Mutating a nanobody against a biotin carboxyl carrier protein

A lysine, its positive charge met by acidic side chains from a nanobody, is the most distinctive residue of the site studied here. It belongs to the target, the biotin carboxyl carrier protein subunit of acetyl-CoA carboxylase from Klebsiella pneumoniae. None of these nanobodies has been made or tested, so every structure and binding effect is a prediction.

The target sequence is MSEVKSKVPGVVDEVKAAVGDKIEKGQPIVILEAMKMKMPVASPEAGVLKSLEVNAGDRVNPGMVLFEIAAE

The starting nanobody is QVQLQESGGGLVQAGGSLRLSCAASGSTDSIYEYGWYRQAPGKLRELVAAITSAGYTFYADSVKGRFTISRDNAKNTVYLQMNSLKAEDTAVYYCNADAYGGGEDYEYWGQGTQVTVSS

This is the structural model for those sequences.
């Protein structure tokens, strides 16, 4: 189980997957808008998307959990 | 552990091109994302381009259409092709890698390579 957290303050621009989806290593799950640019937040490992903790439009701060991956 | 070594920086005239390289060594199978960042004097370091292990690419708006990130998995090397260079592209460019292993997330940085664009 991997909790994937934001490294930066920003706004969630897009969520690119749904809970239950099969996820590959390096697949972007959330796109953040930070410092006037879009930044991908990719899964560090393959697995299943277990939870999404944010929606498009949400503000996030460093350390906030964005999503969780259950490794296969 | 991962080591990153940048090369390809230098002095170039506006409108010119450079290709930066970042050679990765060590535990490179653990890497799931590479990035190129840049930092000009007196400014914050900013993400320029990123490429994930799944092949997705991302670009800062200021470089879209001019810069291309790519990688050669056989050589564990990431490239940044920089075309139509402008004075505002002058900065130290850093290679960055995010890796995951043993339940831990790791971040690695190169030492940086200077790119100077003269008018």

Numbering runs sequentially along each chain, without an antibody scheme. The lysine is the target's Lys7, which forms salt bridges with Asp98 and Glu107 of the nanobody's CDR3. CDR1 and CDR2 meet the target loop from Glu24 to Pro28, and framework Leu47 rests on the target's Met37 and Met39. Each round mutates the template, meaning the best design so far, and is judged against it.

The first round computes T52I with S53N, giving much weaker binding. In the template's CDR2, Thr52 hydrogen-bonds to the backbone of target Gly26, and Ser53 to that of Lys25. Isoleucine has no hydroxyl and asparagine is longer than serine, so both bonds may suffer. The variant finds no reliable binding position.

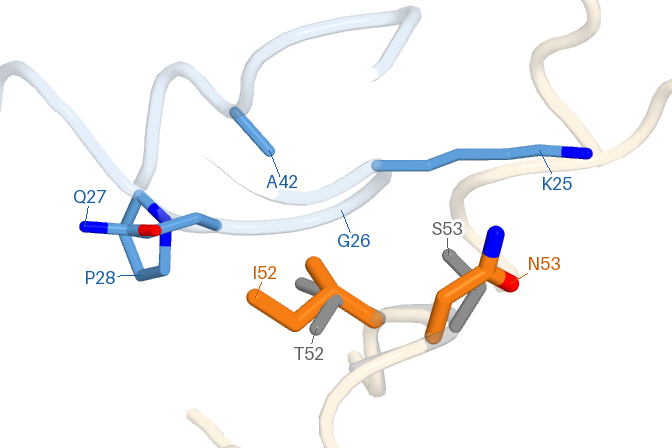
T52I and S53N laid onto the template's pose near target Lys25 and Gly26, with old side chains gray, new ones orange and target residues blue. The close-ups each come from a single predicted structure, whose polar contacts are dashed; the discussion ignores those that don't recur across predictions.

Binding is next examined for D29W with D98Q, and the prediction is a large loss. Asp29 in CDR1 makes a backbone hydrogen bond with target Lys25, while Asp98 pairs with Lys7. Added bulk at the first position or lost charge at the second could explain why the complex becomes uncertain.

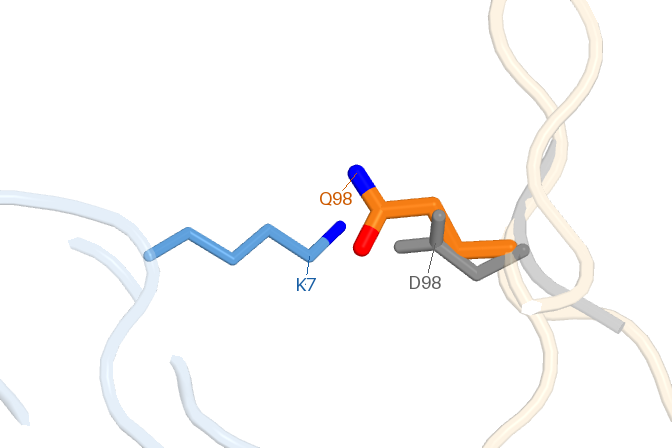
D98Q beside target Lys7, overlaid on the template's pose.

The likely effect of Y32H with T52L is that binding gets much weaker. Tyr32 in CDR1 lies against the target's Lys25, Ser43 and Pro44. Histidine offers a smaller ring and leucine cannot replace the hydrogen bond of Thr52, but with no dependable pose, the two effects cannot be separated.

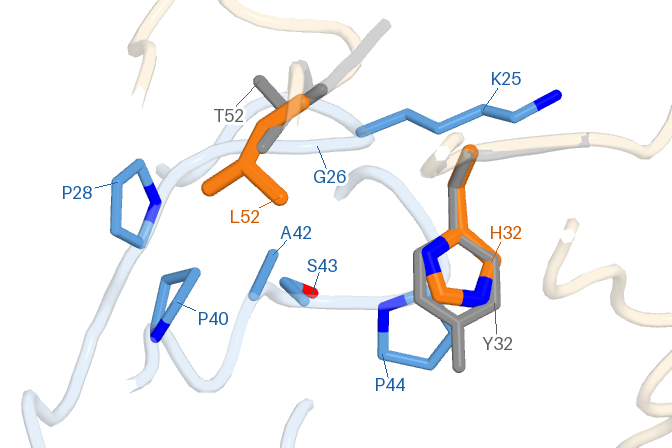
Y32H and T52L overlaid on the template's pose near target Gly26 and Pro44.

For G101R, computed binding is essentially unaltered. Neither glycine nor arginine at this CDR3 position keeps steady contact with the target, which probably explains the tolerance. The template keeps its glycine.

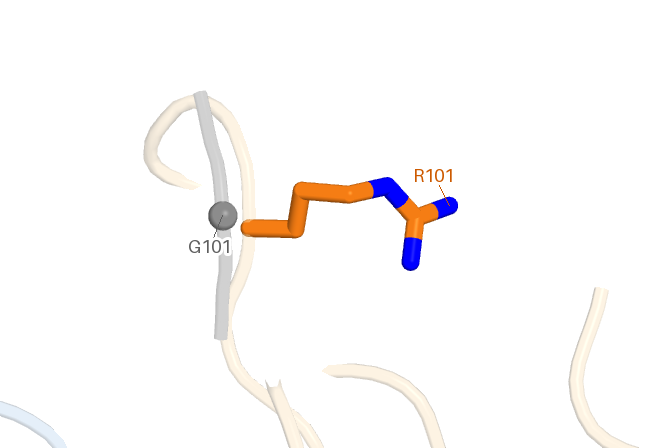
G101R, with no target residue near enough to draw.

Examined alone, T52Y shows a predicted loss relative to the template, and no clear pose. Threonine both hydrogen-bonds to target Gly26 and packs against it. Glycine lets a partner come close to the backbone, and tyrosine's hydroxyl, at the far end of a ring, is probably misplaced for so close an approach.

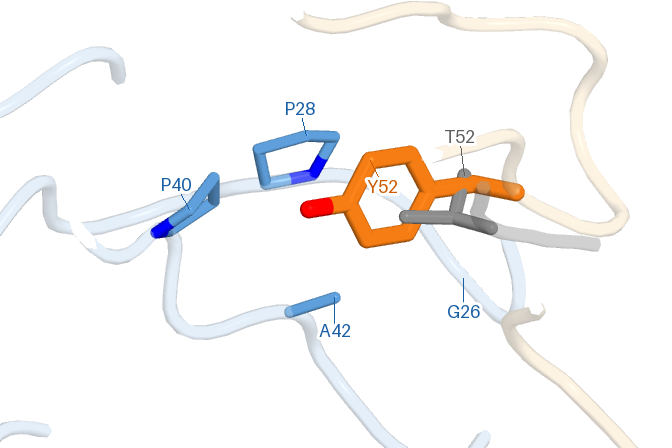
T52Y near target Gly26, Pro28, Pro40 and Ala42.

With D98M and Y100K, binding likely gets weaker. In the template's CDR3, Tyr100 hydrogen-bonds to target Ser2 and lies against Pro44 and Glu45. Lysine gives up that flat ring, and methionine cannot inherit the salt bridge from Asp98 to Lys7. Either may unsettle the pose, which is now uncertain.

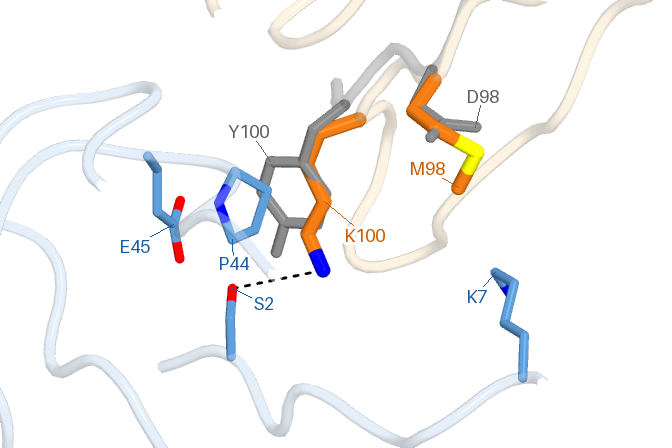
Y100K and D98M with target Ser2, Lys7, Pro44 and Glu45.

Computing I31D with F58N gives far weaker binding and no trustworthy placement. The nanobody's Ile31 only grazes target Lys25, but Phe58 in CDR2 covers the target's Pro28, Ile31 and Pro40. A small polar amide seems ill suited to that hydrophobic patch, although the new aspartate may also contribute.

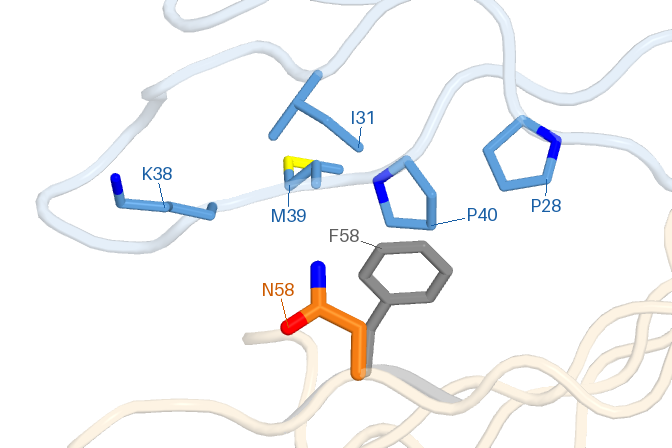
F58N overlaid on the template's pose by target Pro28, Ile31 and Pro40.

The T52S and S53N variant comes out with a predicted loss, and it docks differently. Ser52 now meets the target's Met37 and Met39, and Asn53 brushes Lys7 and Val8. The original hydrogen bonds to Gly26 and Lys25 are gone even though serine retains a hydroxyl, which suggests that exact shape matters in this stretch of CDR2.

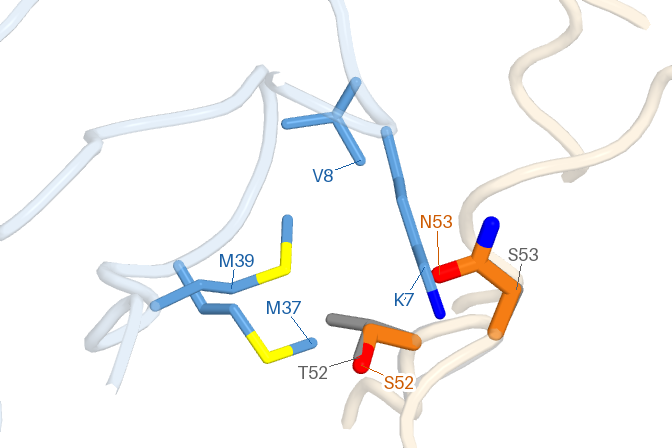
T52S and S53N near target Lys7, Val8, Met37 and Met39, with the template laid onto the new pose.

The expected effect of F58R is much weaker binding. Arginine replaces the ring lying on target Pro28, Ile31 and Pro40 with a flexible, charged chain. That charge is probably costly against nonpolar surface, and no convincing complex emerges.

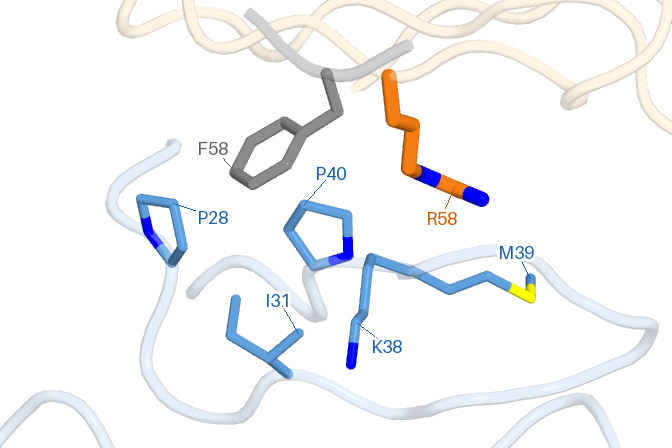
F58R near target Pro28, Ile31 and Pro40.

Modelling D29Y with T52S yields much weaker binding, with the pose unresolved. Tyrosine adds bulk where Asp29 bonds to target Lys25, and serine lacks the methyl group that may help Thr52 fit against Gly26. Neither mutation can be blamed alone.

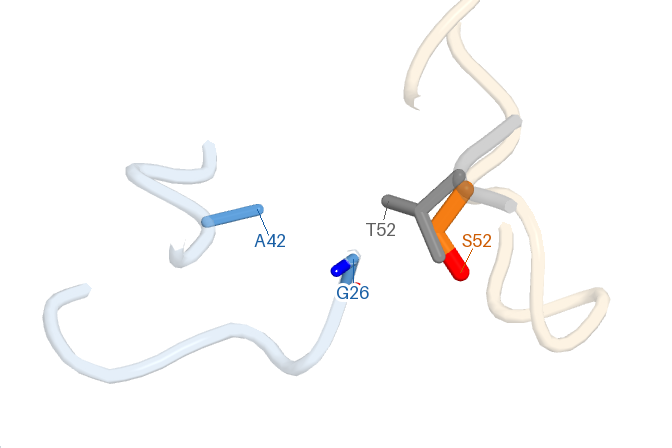
T52S near target Gly26 and Ala42, overlaid on the template's pose.

For S53P, the predicted result is a large loss, and the nanobody has no settled position. Proline has neither a hydroxyl nor a backbone NH to donate, so it presumably forfeits the hydrogen bond from Ser53 to the backbone of target Lys25. It may also bend CDR2.

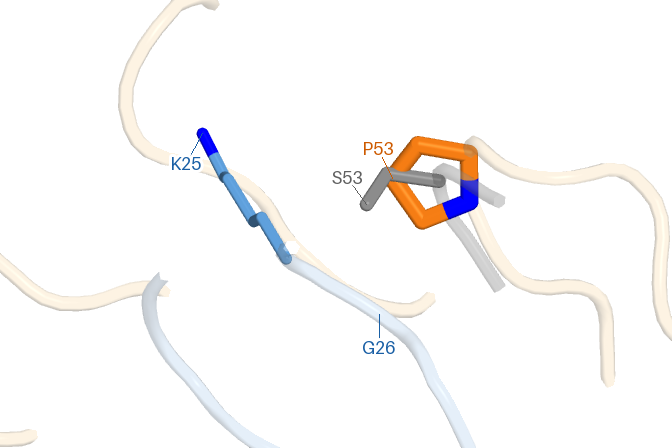
S53P overlaid on the template's pose beside target Lys25 and Gly26.

A54S is likely to make binding much weaker. Ala54 in CDR2 nestles against the target's Glu24 and Gly26, and the serine variant cannot be placed reliably. An added hydroxyl may be hard to accommodate there, but the contacts do not explain so large an effect.

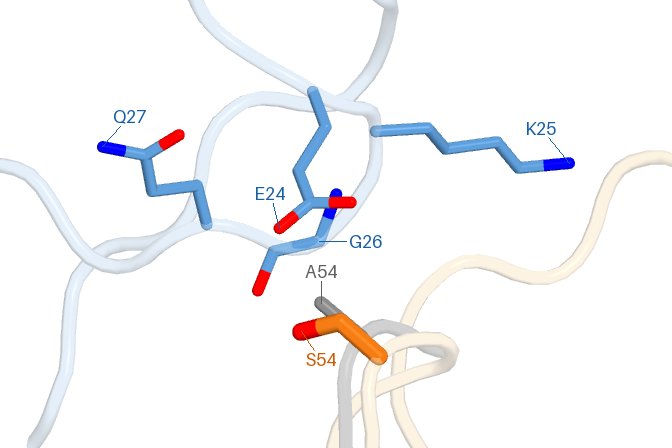
A54S overlaid on the template's pose by target Glu24 through Gln27.

Computed binding for Y32L is far weaker, with no well-defined complex. Leucine is hydrophobic, but shorter than tyrosine and branched. The inference is that target Lys25, Ser43 and Pro44 suit the reach and flat face of the tyrosine.

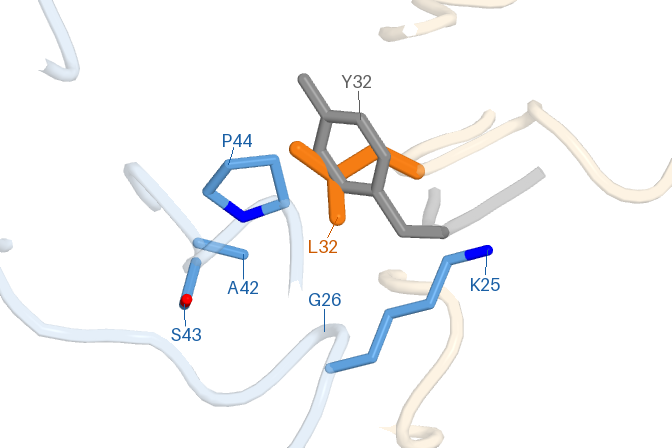
Y32L near target Lys25, Ser43 and Pro44.

When F58L is examined, the prediction is a large loss and an uncertain pose. Leucine preserves the nonpolar character of Phe58, so hydrophobicity alone appears insufficient. Covering target Pro28, Ile31 and Pro40 together probably takes a broader side chain.

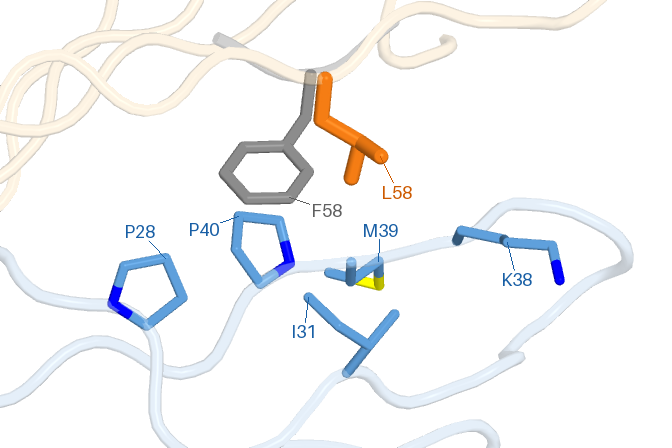
F58L near target Pro28, Ile31 and Pro40.

S30N likely leaves binding neither stronger nor weaker. Serine and asparagine alike only skim target Lys25 from the edge of CDR1. Elsewhere, nanobody Leu47 loses contact with target Met37, at no evident cost. The mutation is not carried forward.

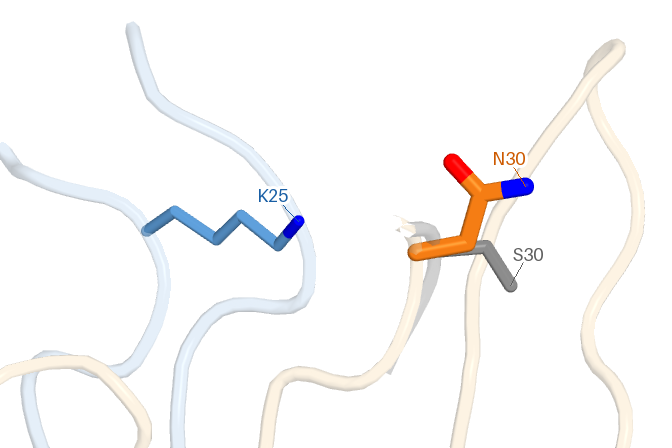
S30N beside target Lys25.

For Y32D with F58Y, the computation gives much weaker binding and no credible pose. Aspartate removes the ring that meets target Lys25, Ser43 and Pro44, while tyrosine brings a hydroxyl to the patch under Phe58. Since Y32L alone is predicted to be damaging, losing Tyr32 may suffice, and F58Y cannot be judged separately.

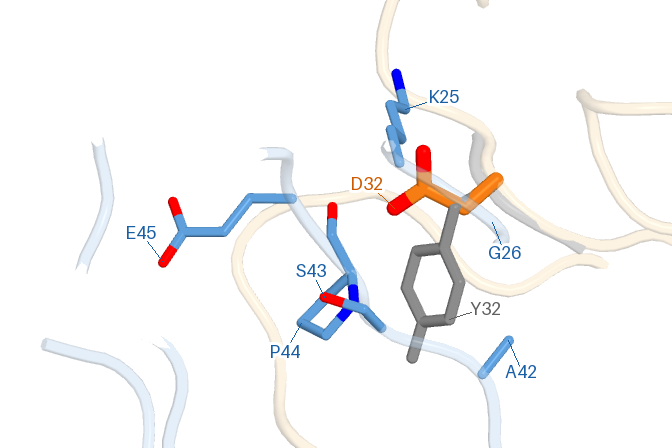
Y32D overlaid on the template's pose near target Lys25, Ser43 and Pro44.

Binding is examined for G101R with D105F, and the prediction is a large gain. Asp105 in CDR3 has no steady target contact, whereas Phe105 settles against the target's Val4 and Pro44, plausibly burying nonpolar surface. Arg101 still makes no lasting contact, and G101R alone changes little, so the phenylalanine probably drives the gain. This comes despite nanobody Tyr100 losing its hydrogen bond to target Ser2. Both mutations enter the template.

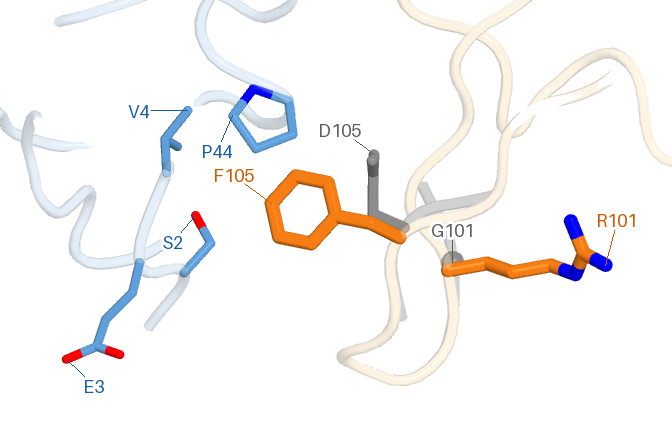
D105F and G101R with target Ser2, Glu3, Val4 and Pro44.

The likely effect of E33V is that binding gets stronger than in the new template. Glu33 in CDR1 lightly touches the target's Pro40 and Ala42, and valine just reaches Ala42. Such faint contacts explain little, though removing a charge beside nonpolar residues may help. The mutation is kept.

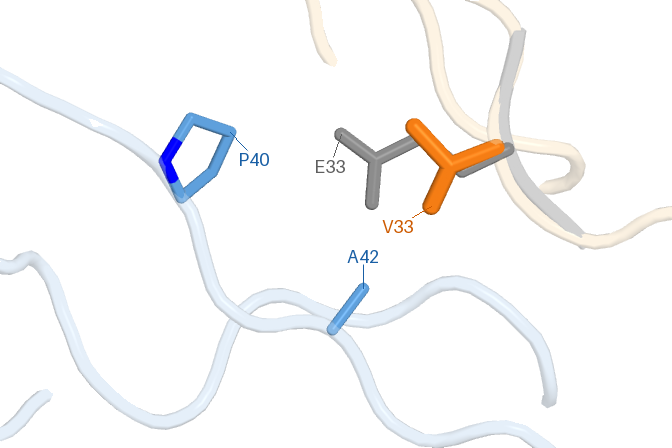
E33V beside target Pro40 and Ala42.

The best design overall carries E33V, G101R and D105F. It is predicted to bind far better than the starting nanobody, with a confidently modelled interface.

Its sequence is QVQLQESGGGLVQAGGSLRLSCAASGSTDSIYVYGWYRQAPGKLRELVAAITSAGYTFYADSVKGRFTISRDNAKNTVYLQMNSLKAEDTAVYYCNADAYRGGEFYEYWGQGTQVTVSS

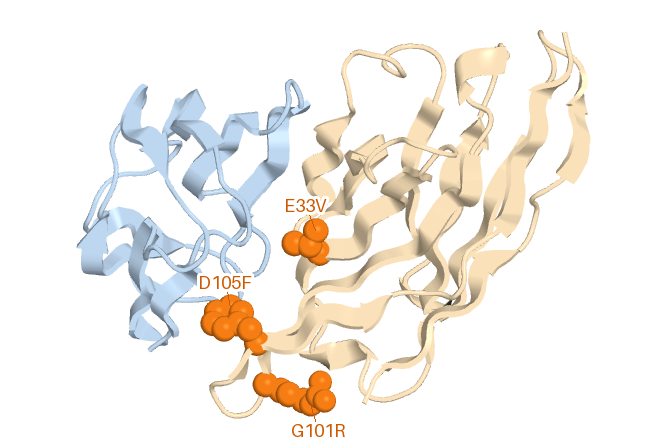
The whole final complex, with the target pale blue, the nanobody pale orange and the mutated side chains as orange spheres.

Against this target, the predictions favor a close fit to the loop around Lys25 and Gly26, supplied by the nanobody's small Thr52, Ser53 and Ala54, with Asp29 alongside. They favor aromatic rings on the target's prolines: nanobody Phe58 over Pro28, Ile31 and Pro40, Tyr32 between Lys25 and Pro44, and Phe105 on Val4 and Pro44, with Tyr100 also meeting Pro44. Acidic Asp98 and Glu107 remain paired with target Lys7, although their contribution is never isolated.

The predictions argue against reshaping nanobody positions 52 to 54, trading Tyr32 or Phe58 for leucine, or putting a charge at position 58. Positions 30 and 101 tolerate the substitutions tried. The expected gains come from the rim of the interface, where nonpolar side chains replace acidic ones at positions 33 and 105 that make little or no contact.